The target was a PE domain-containing protein from Mycobacteroides.

Target sequence: MSWRNTASAEAQEALDTLLSTSIDLAVQNLQKSDSFIPFAVTVNAGQEHSLLSGAGEDAKQTIATLERELASQKDDLAAYALAYDTYVAALGSDAIEVRLQHREGAAMTVHAPYSKRGSIVEVGDLIAQSTTRTIW

Starting binder sequence: SEKKRRDLRAAVQHRFPPVSDRVVEKMVDKLLDKVPVDVEYEEEGGILKITMFDVDLLVEAYREVEEEEQ

Here is the predicted structure of the unmutated complex.
Amino acid sequence: MSWRNTASAEAQEALDTLLSTSIDLAVQNLQKSDSFIPFAVTVNAGQEHSLLSGAGEDAKQTIATLERELASQKDDLAAYALAYDTYVAALGSDAIEVRLQHREGAAMTVHAPYSKRGSIVEVGDLIAQSTTRTIW
Amino acid sequence: SEKKRRDLRAAVQHRFPPVSDRVVEKMVDKLLDKVPVDVEYEEEGGILKITMFDVDLLVEAYREVEEEEQ
């Protein structure tokens, strides 16, 4: 994809790690619940990872609050992933949406379509789209 | 430490709300063994900030407990 060609190897590795971690955590939550609370995974300049988890009940408000918190940390962050549950009408499927941004300029949105039957969560092929950074 | 256990418990309970107290404590036990420094847990403005050296440790702890419960 074009976003992989415009970022350094280190930036690509950071975003791949954040993406993988985010999907794994979301899937684990979905194994026990019909949805999951939005969250963000960050990495700072010192390579320290943090998890920002929403505490509110309303998903839209929680996502907005996470975005404000990420923006407030923009001087300290190297990259982040923001993950939440959504429905993609074009796919006719529920999906884990992960918004990824790196300080170097890479930004993308990934959809992981999924289906759930009891505790069994099956994730389909990831669909990535290049996007524009929001906090840098 | 008692603070580290409390903070890890809060993180696990918040991130995996459907799981039982038994599973929570097993996950905390595994995390105490794997995280070499204190985990910081803060609540501010409707966000719970959980600082870990590797968030994958949380994911791994759940997989290990789930495997043991089978």

All structures and binding changes described here were predicted computationally, not observed in experiments.

## Design 1: V59E

Taken alone, V59E was predicted to make binding far weaker than in the starting binder, which remained the template, the best design so far. Val59, in the binder's third helix, had rested against Asp24, Leu25 and Gln28 of a target helix. The variant could not be placed reliably, but glutamate plausibly clashed in charge with target Asp24 and suited nonpolar Leu25 poorly.

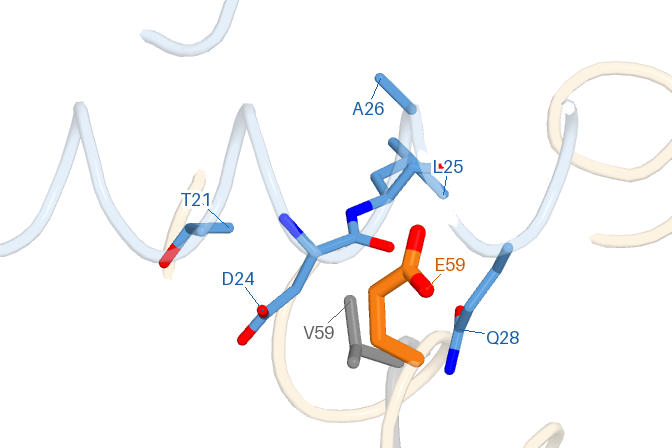
V59E laid onto the template's pose, with the old side chain gray, the new one orange and target residues, including Asp24, Leu25 and Gln28, blue. Throughout, dashed lines are the polar contacts of just the one model drawn; a bond that most other predictions lack is treated as absent in the text.

## Design 2: I50K

The binder was altered by I50K, and its predicted grip loosened. Ile50, in the binder's second strand, had paired its backbone with target Leu51 and also packed against that residue. The variant's binding mode was uncertain, so the cost of bringing a charge to this nonpolar site could only be inferred. Isoleucine was retained.

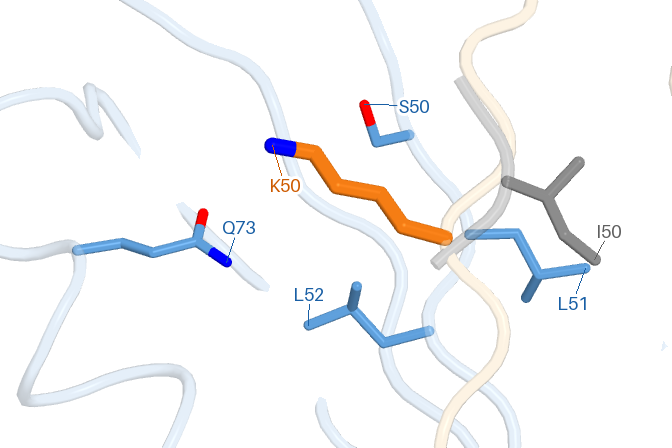
I50K beside target Ser50, Leu51, Leu52 and Gln73.

## Design 3: G46N+L48W+F53S

G46N+L48W+F53S, in and just after the binder's second strand, strongly favored predicted binding. Asn46 kept glycine's backbone hydrogen bond to target Ala55 and added packing against it. Trp48 preserved the backbone pairing with target Ser53, while binder Ser53, like the phenylalanine before it, only grazed the target.

Elsewhere, binder Lys49 gained contact with target Ser50, binder Ile50 lost its packing against target Leu51, and binder Glu42 approached the like-charged target Glu69. These mixed changes did not readily explain so large a gain, and no single mutation could be credited. All three were carried into the new template.

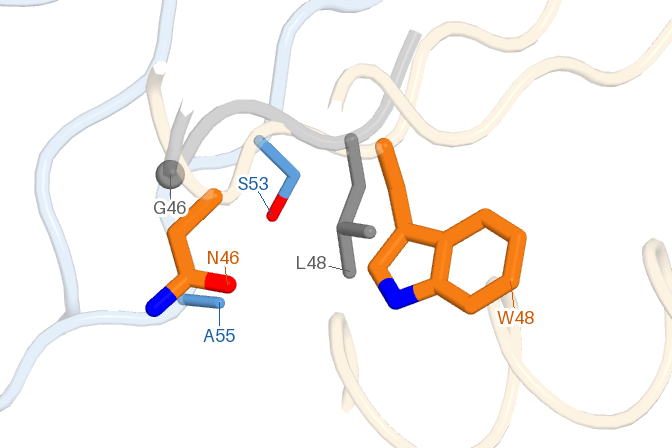
G46N and L48W with target Ser53 and Ala55.

## Design 4: W48I+K49V+M52L

The W48I+K49V+M52L variant was expected to bind far less tightly than the template and was set aside. Binder Ile48 and Leu52 maintained the backbone bonds to target Ser53 and His49, but Val49 scarcely reached the target strand, where lysine had lain across Ser50 and Leu52. Intact strand pairing was evidently not sufficient, although the contacts did not reveal which side chain caused the loss.

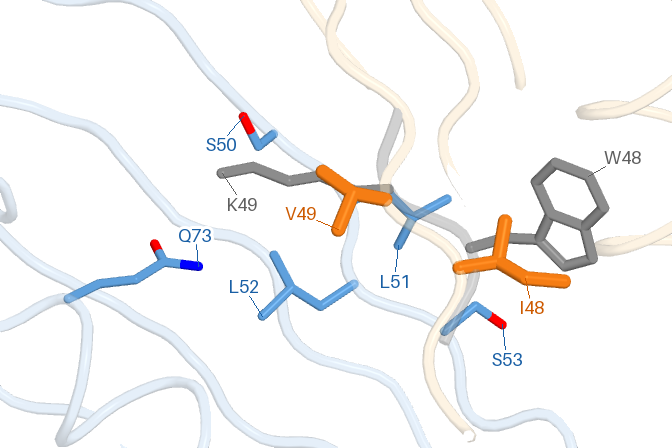
W48I and K49V along target Ser50, Leu51, Leu52 and Ser53.

## Design 5: I47L+Y62D

With I47L+Y62D, the binder's modelled grip loosened greatly, and the template stood. In the second strand, Leu47 still met target Thr65, Leu66 and Glu69 but lost isoleucine's contact with Leu52. In the third helix, Asp62 exchanged tyrosine's packing against target Gln28 for a salt bridge to target Lys32. The altered branching, the missing ring or both may have cost more than the charge pair returned.

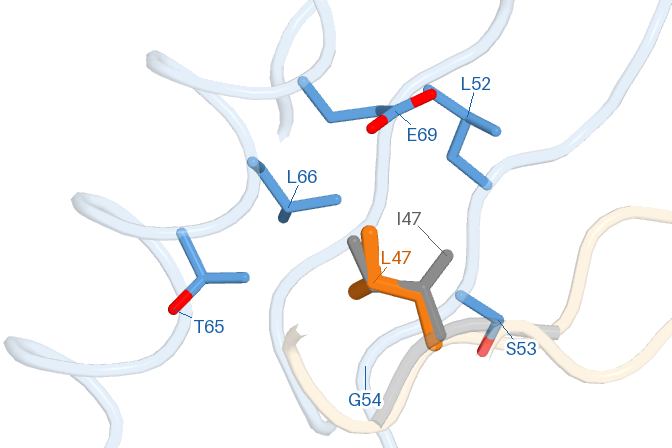
I47L among target Leu52, Thr65, Leu66 and Glu69.

## Design 6: P18N

P18N, in the loop after the binder's first helix, strongly disfavored predicted binding and was not adopted here. Pro18 had only brushed target Ser33, and the variant gave no dependable model of the complex. Replacing proline frees the backbone, which may have mattered in this template, but the contacts offered no explanation.

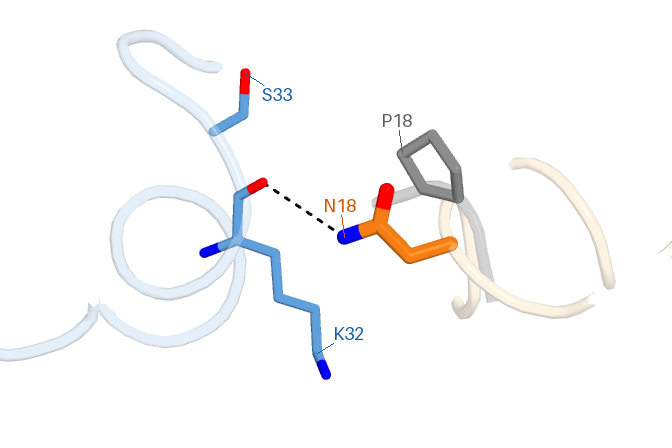
P18N near target Lys32 and Ser33.

## Design 7: E42L+D54N

Taken together, E42L+D54N gave a binder predicted to hold the target more tightly than the template did. Glu42, in the binder's first strand, had sat near target Glu69, whereas leucine packed against that residue without a competing charge. In a binder loop, Asn54 turned aspartate's marginal contact with target His49 into a hydrogen bond and packing. Either change could have outweighed the lost hydrogen bond between binder His14 and target Ser53. This design became the template.

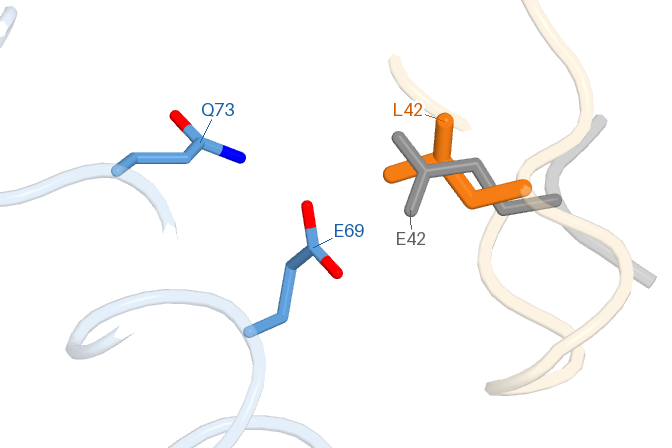
E42L with target Glu69 and Gln73.

## Design 8: P18N

The new template was altered by P18N, and its computed grip tightened. Binder Pro18 had by now rested against target Lys32. Asparagine kept that contact and added hydrogen bonds to the Lys32 backbone and to target Ser33, while binder Arg15 gained contacts with target Leu25, Asn29 and Ile37.

The amide, which unlike proline can donate hydrogen bonds, probably suited this polar edge of the target, and Asn18 was carried forward. The same mutation had scored the opposite result before E42L+D54N, so its effect depended on the surrounding sequence, for reasons the contacts left unclear.

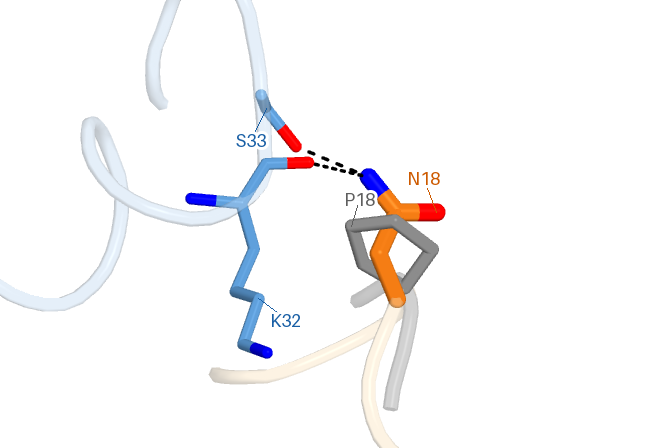
P18N alongside target Lys32 and Ser33.

## Design 9: V55D

V55D, in the binder's third helix, disfavored binding in the prediction. Valine had nestled among target Thr21, Val41, His49, Ser50 and Leu51. Aspartate formed a hydrogen bond to Thr21 but lost the contacts with Ser50 and Leu51 and the backbone hydrogen bond to His49. This partly nonpolar pocket probably compensated a carboxylate poorly for leaving water, and valine stayed.

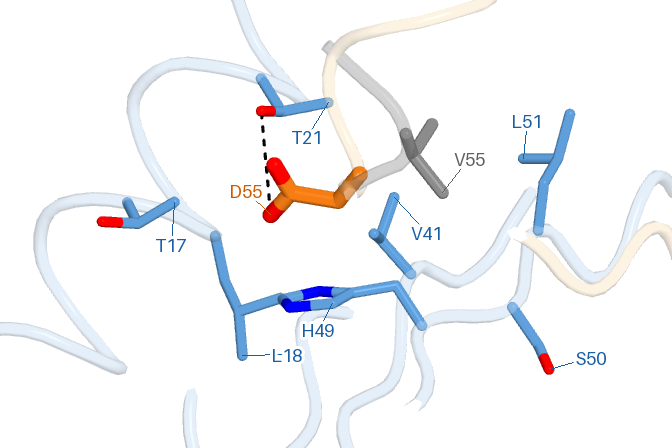
V55D among target Thr21, Val41, His49, Ser50 and Leu51.

## Design 10: T51G

On its own, T51G was predicted to weaken binding greatly and was discarded. Thr51, in the binder's second strand, had touched target Glu48 and hydrogen-bonded to target Ser50. No trustworthy placement emerged for the variant. Glycine removed the side chain and, being very flexible, may also have unsettled a strand that β-branched threonine had supported.

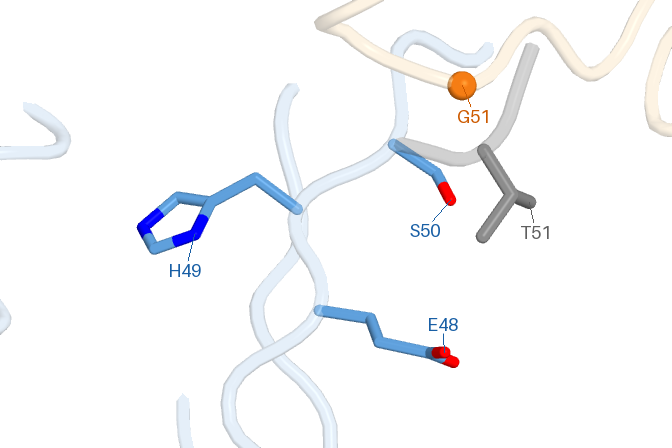
T51G opposite target Glu48, His49 and Ser50.

## Design 11: I50V

The I50V mutation left the binder's predicted grip about as it was, and the template was unchanged. Both residues made the same backbone hydrogen bond with target Leu51. Set beside the lysine result, this suggested that the position could spare a little bulk provided it stayed nonpolar and suited to a strand.

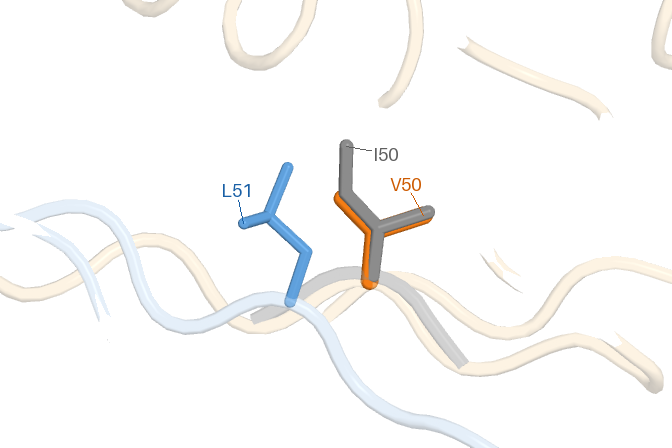
I50V next to target Leu51.

## Design 12: F16V

F16V, in the loop following the binder's first helix, disfavored modelled binding and was dropped. Phenylalanine had reached target Leu25, whereas valine made no lasting contact. The neighboring binder residues Arg15 and Asn18 also lost their packing against target Ile37 and Lys32, respectively. Although hydrophobic, valine was probably too short to seat the loop against the target helix.

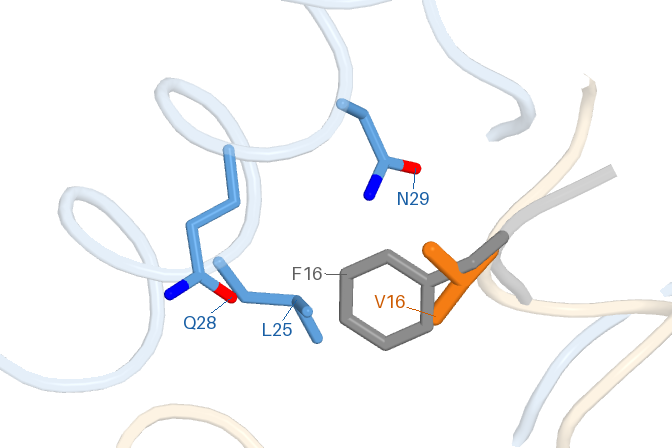
F16V with target Leu25, Gln28 and Asn29.

## Design 13: F16H+V55L

The F16H+V55L variant was expected to bind about as tightly as the template, which was kept. Binder His16 traded packing against target Leu25 for a hydrogen bond to target Asn29, while binder Leu58 picked up contact with Leu25. Leu55 retained valine's target partners except Thr21. A polar ring and a larger aliphatic residue thus seemed acceptable together, though opposing effects could have cancelled.

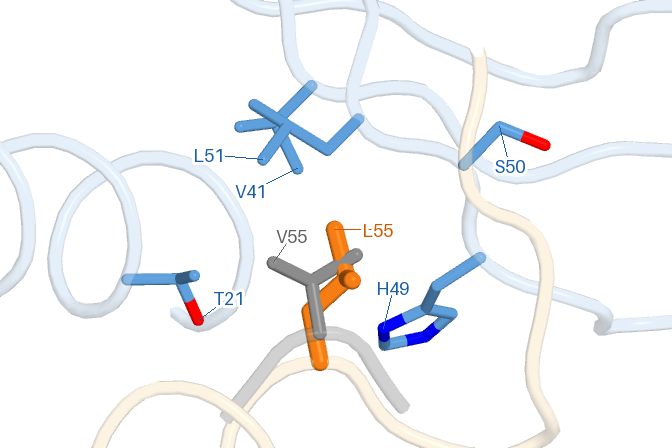
V55L with target Thr21, Val41, His49, Ser50 and Leu51.

## Design 14: K49R

When the binder was altered by K49R, its computed grip was essentially unchanged. Arginine lay across target Ser50 and Leu52 just as lysine had, and neither formed a salt bridge. The two long, positively charged side chains appeared interchangeable at this strand position, and the template kept lysine.

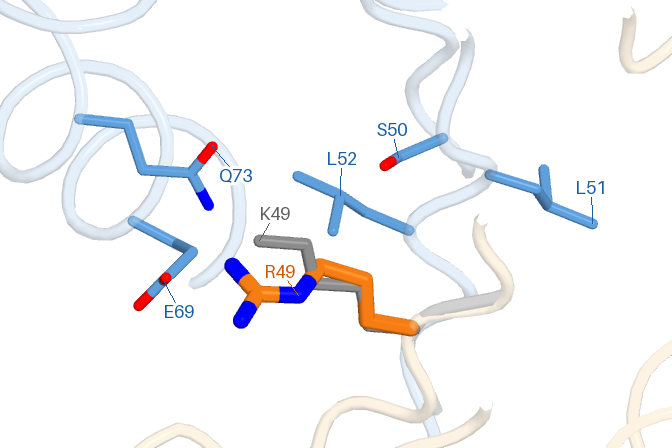
K49R near target Ser50, Leu52, Glu69 and Gln73.

## Design 15: M52Y+S53R+E66Y

M52Y+S53R+E66Y strongly disfavored predicted binding and was rejected. Binder Tyr52 kept the backbone bond to target His49 and added packing against His49 and Ser50. Arg53 remained peripheral, and Tyr66, in the third helix, settled against target Lys32, which glutamate had hardly reached. However, binder Asn18, Asn54 and Val55 lost their packing against target Lys32, His49 and Val41, respectively. The added bulk may have displaced established contacts, but the three effects could not be separated.

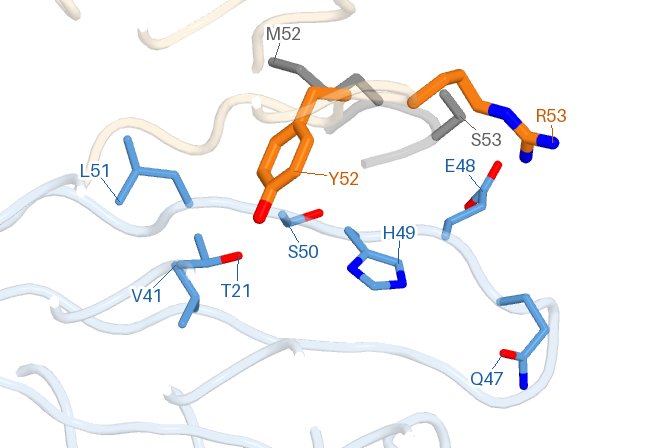
M52Y and S53R beside target Gln47, Glu48, His49 and Ser50.

## Design 16: H14L+F16Y+K49V

The H14L+F16Y+K49V variant was predicted to bind about as well as the template and did not replace it. Binder Leu14 matched histidine's contacts with target Ser53 and Ala55. Tyr16 stayed against target Leu25 and added packing and a hydrogen bond with target Gln28, while Val49 held target Leu52 but lost Ser50. K49V was therefore tolerated in this combination, which cautioned against blaming it alone for design 4.

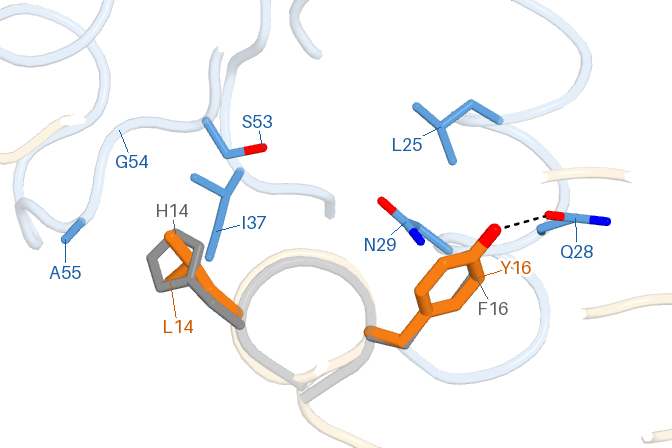
H14L and F16Y with target Leu25, Gln28, Ser53 and Ala55.

## Design 17: N46H+I47T+K49V

The binder was altered by N46H+I47T+K49V, and its predicted grip loosened sharply. His46 lost the backbone bond to target Ala55. Thr47 hydrogen-bonded to target Gln61 and still touched Thr65, but gave up Leu52, Leu66 and Glu69, while Val49 met target Leu52 and Leu66.

The binder also shifted, breaking the backbone pairing of its Trp48 and Ile50 with the target. A smaller, polar residue at position 47 may have failed to anchor the strand, although that mutation was not tested alone. None of the three was kept.

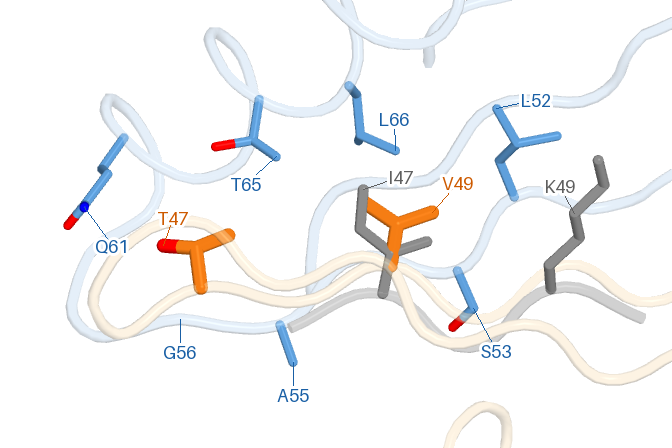
I47T and K49V near target Leu52, Gln61, Thr65 and Leu66, with the old binder laid onto the new pose.

## Design 18: H14W+R15N

H14W+R15N, in the binder's first helix, disfavored computed binding, leaving the template in place. Arg15 had stretched across target Leu25, Ile37, Phe39 and Leu51 while hydrogen-bonding to Asn29, Ser53 and the Ile37 backbone. Asparagine retained only the Leu51 contact and a backbone hydrogen bond to Asn29. Trp14 kept histidine's partners and added target Gly54. Loss of arginine's reach seemed the likelier cause, though the mutations were not separated.

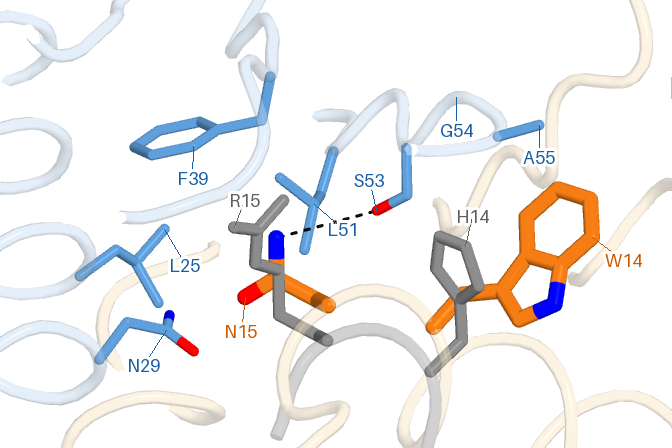
H14W and R15N among target Leu25, Asn29, Phe39, Leu51 and Ser53.

## Design 19: S53T+Y62F

The S53T+Y62F variant was expected to bind about as tightly as the template and was not carried forward. Binder Thr53, like serine, only skimmed target Gln47, Glu48 and His49. Phe62 kept tyrosine's contact with target Gln28 and also met target Lys32, suggesting that the ring could serve without its hydroxyl.

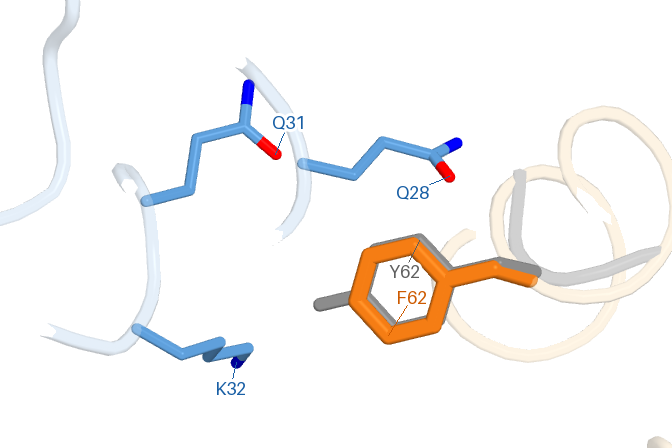
Y62F with target Gln28, Gln31 and Lys32.

## The overall best design

Design 8 ranked best overall. It carried P18N+E42L+G46N+L48W+F53S+D54N and was predicted to bind far more tightly than the starting binder.

Final binder sequence: SEKKRRDLRAAVQHRFPNVSDRVVEKMVDKLLDKVPVDVEYLEEGNIWKITMSNVDLLVEAYREVEEEEQ

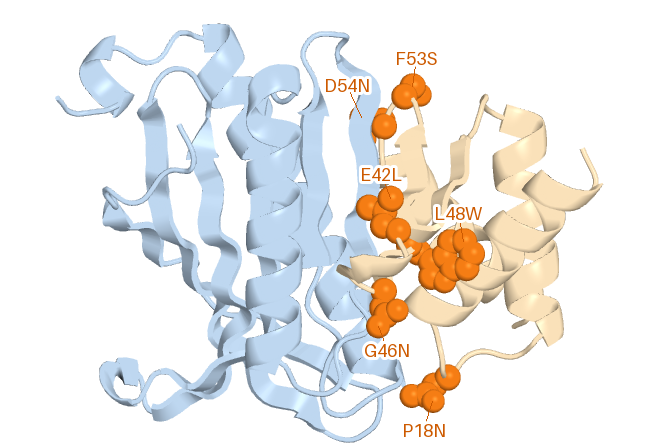
The final complex, with the target pale blue, the binder pale orange and the side chains that differ from the start as orange spheres.

The predictions favored a binder whose second strand paired, through the backbones of residues 46, 48, 50 and 52, with target Ala55, Ser53, Leu51 and His49. The best designs combined this pairing with isoleucine at 47 against target Leu52 and Leu66, a nonpolar residue at 50 and threonine at 51. Beside the strand, the predictions favored an aliphatic residue at binder position 55 near target Val41, valine at 59 and, less certainly, an aromatic ring at 62 against the target helix.

Around the end of the binder's first helix, the preferred designs had arginine at 15 for both packing and hydrogen bonds, and a ring at 16. Asparagine at 18 helped only once Leu42 and Asn54 had together replaced the acidic residues facing target Glu69 and His49.

The predictions argued against acidic residues at binder positions 55 and 59, lysine at 50, glycine at 51 and a short side chain at 16. They also disfavored several designs that gained a hydrogen bond, a salt bridge or aromatic bulk at the expense of established packing.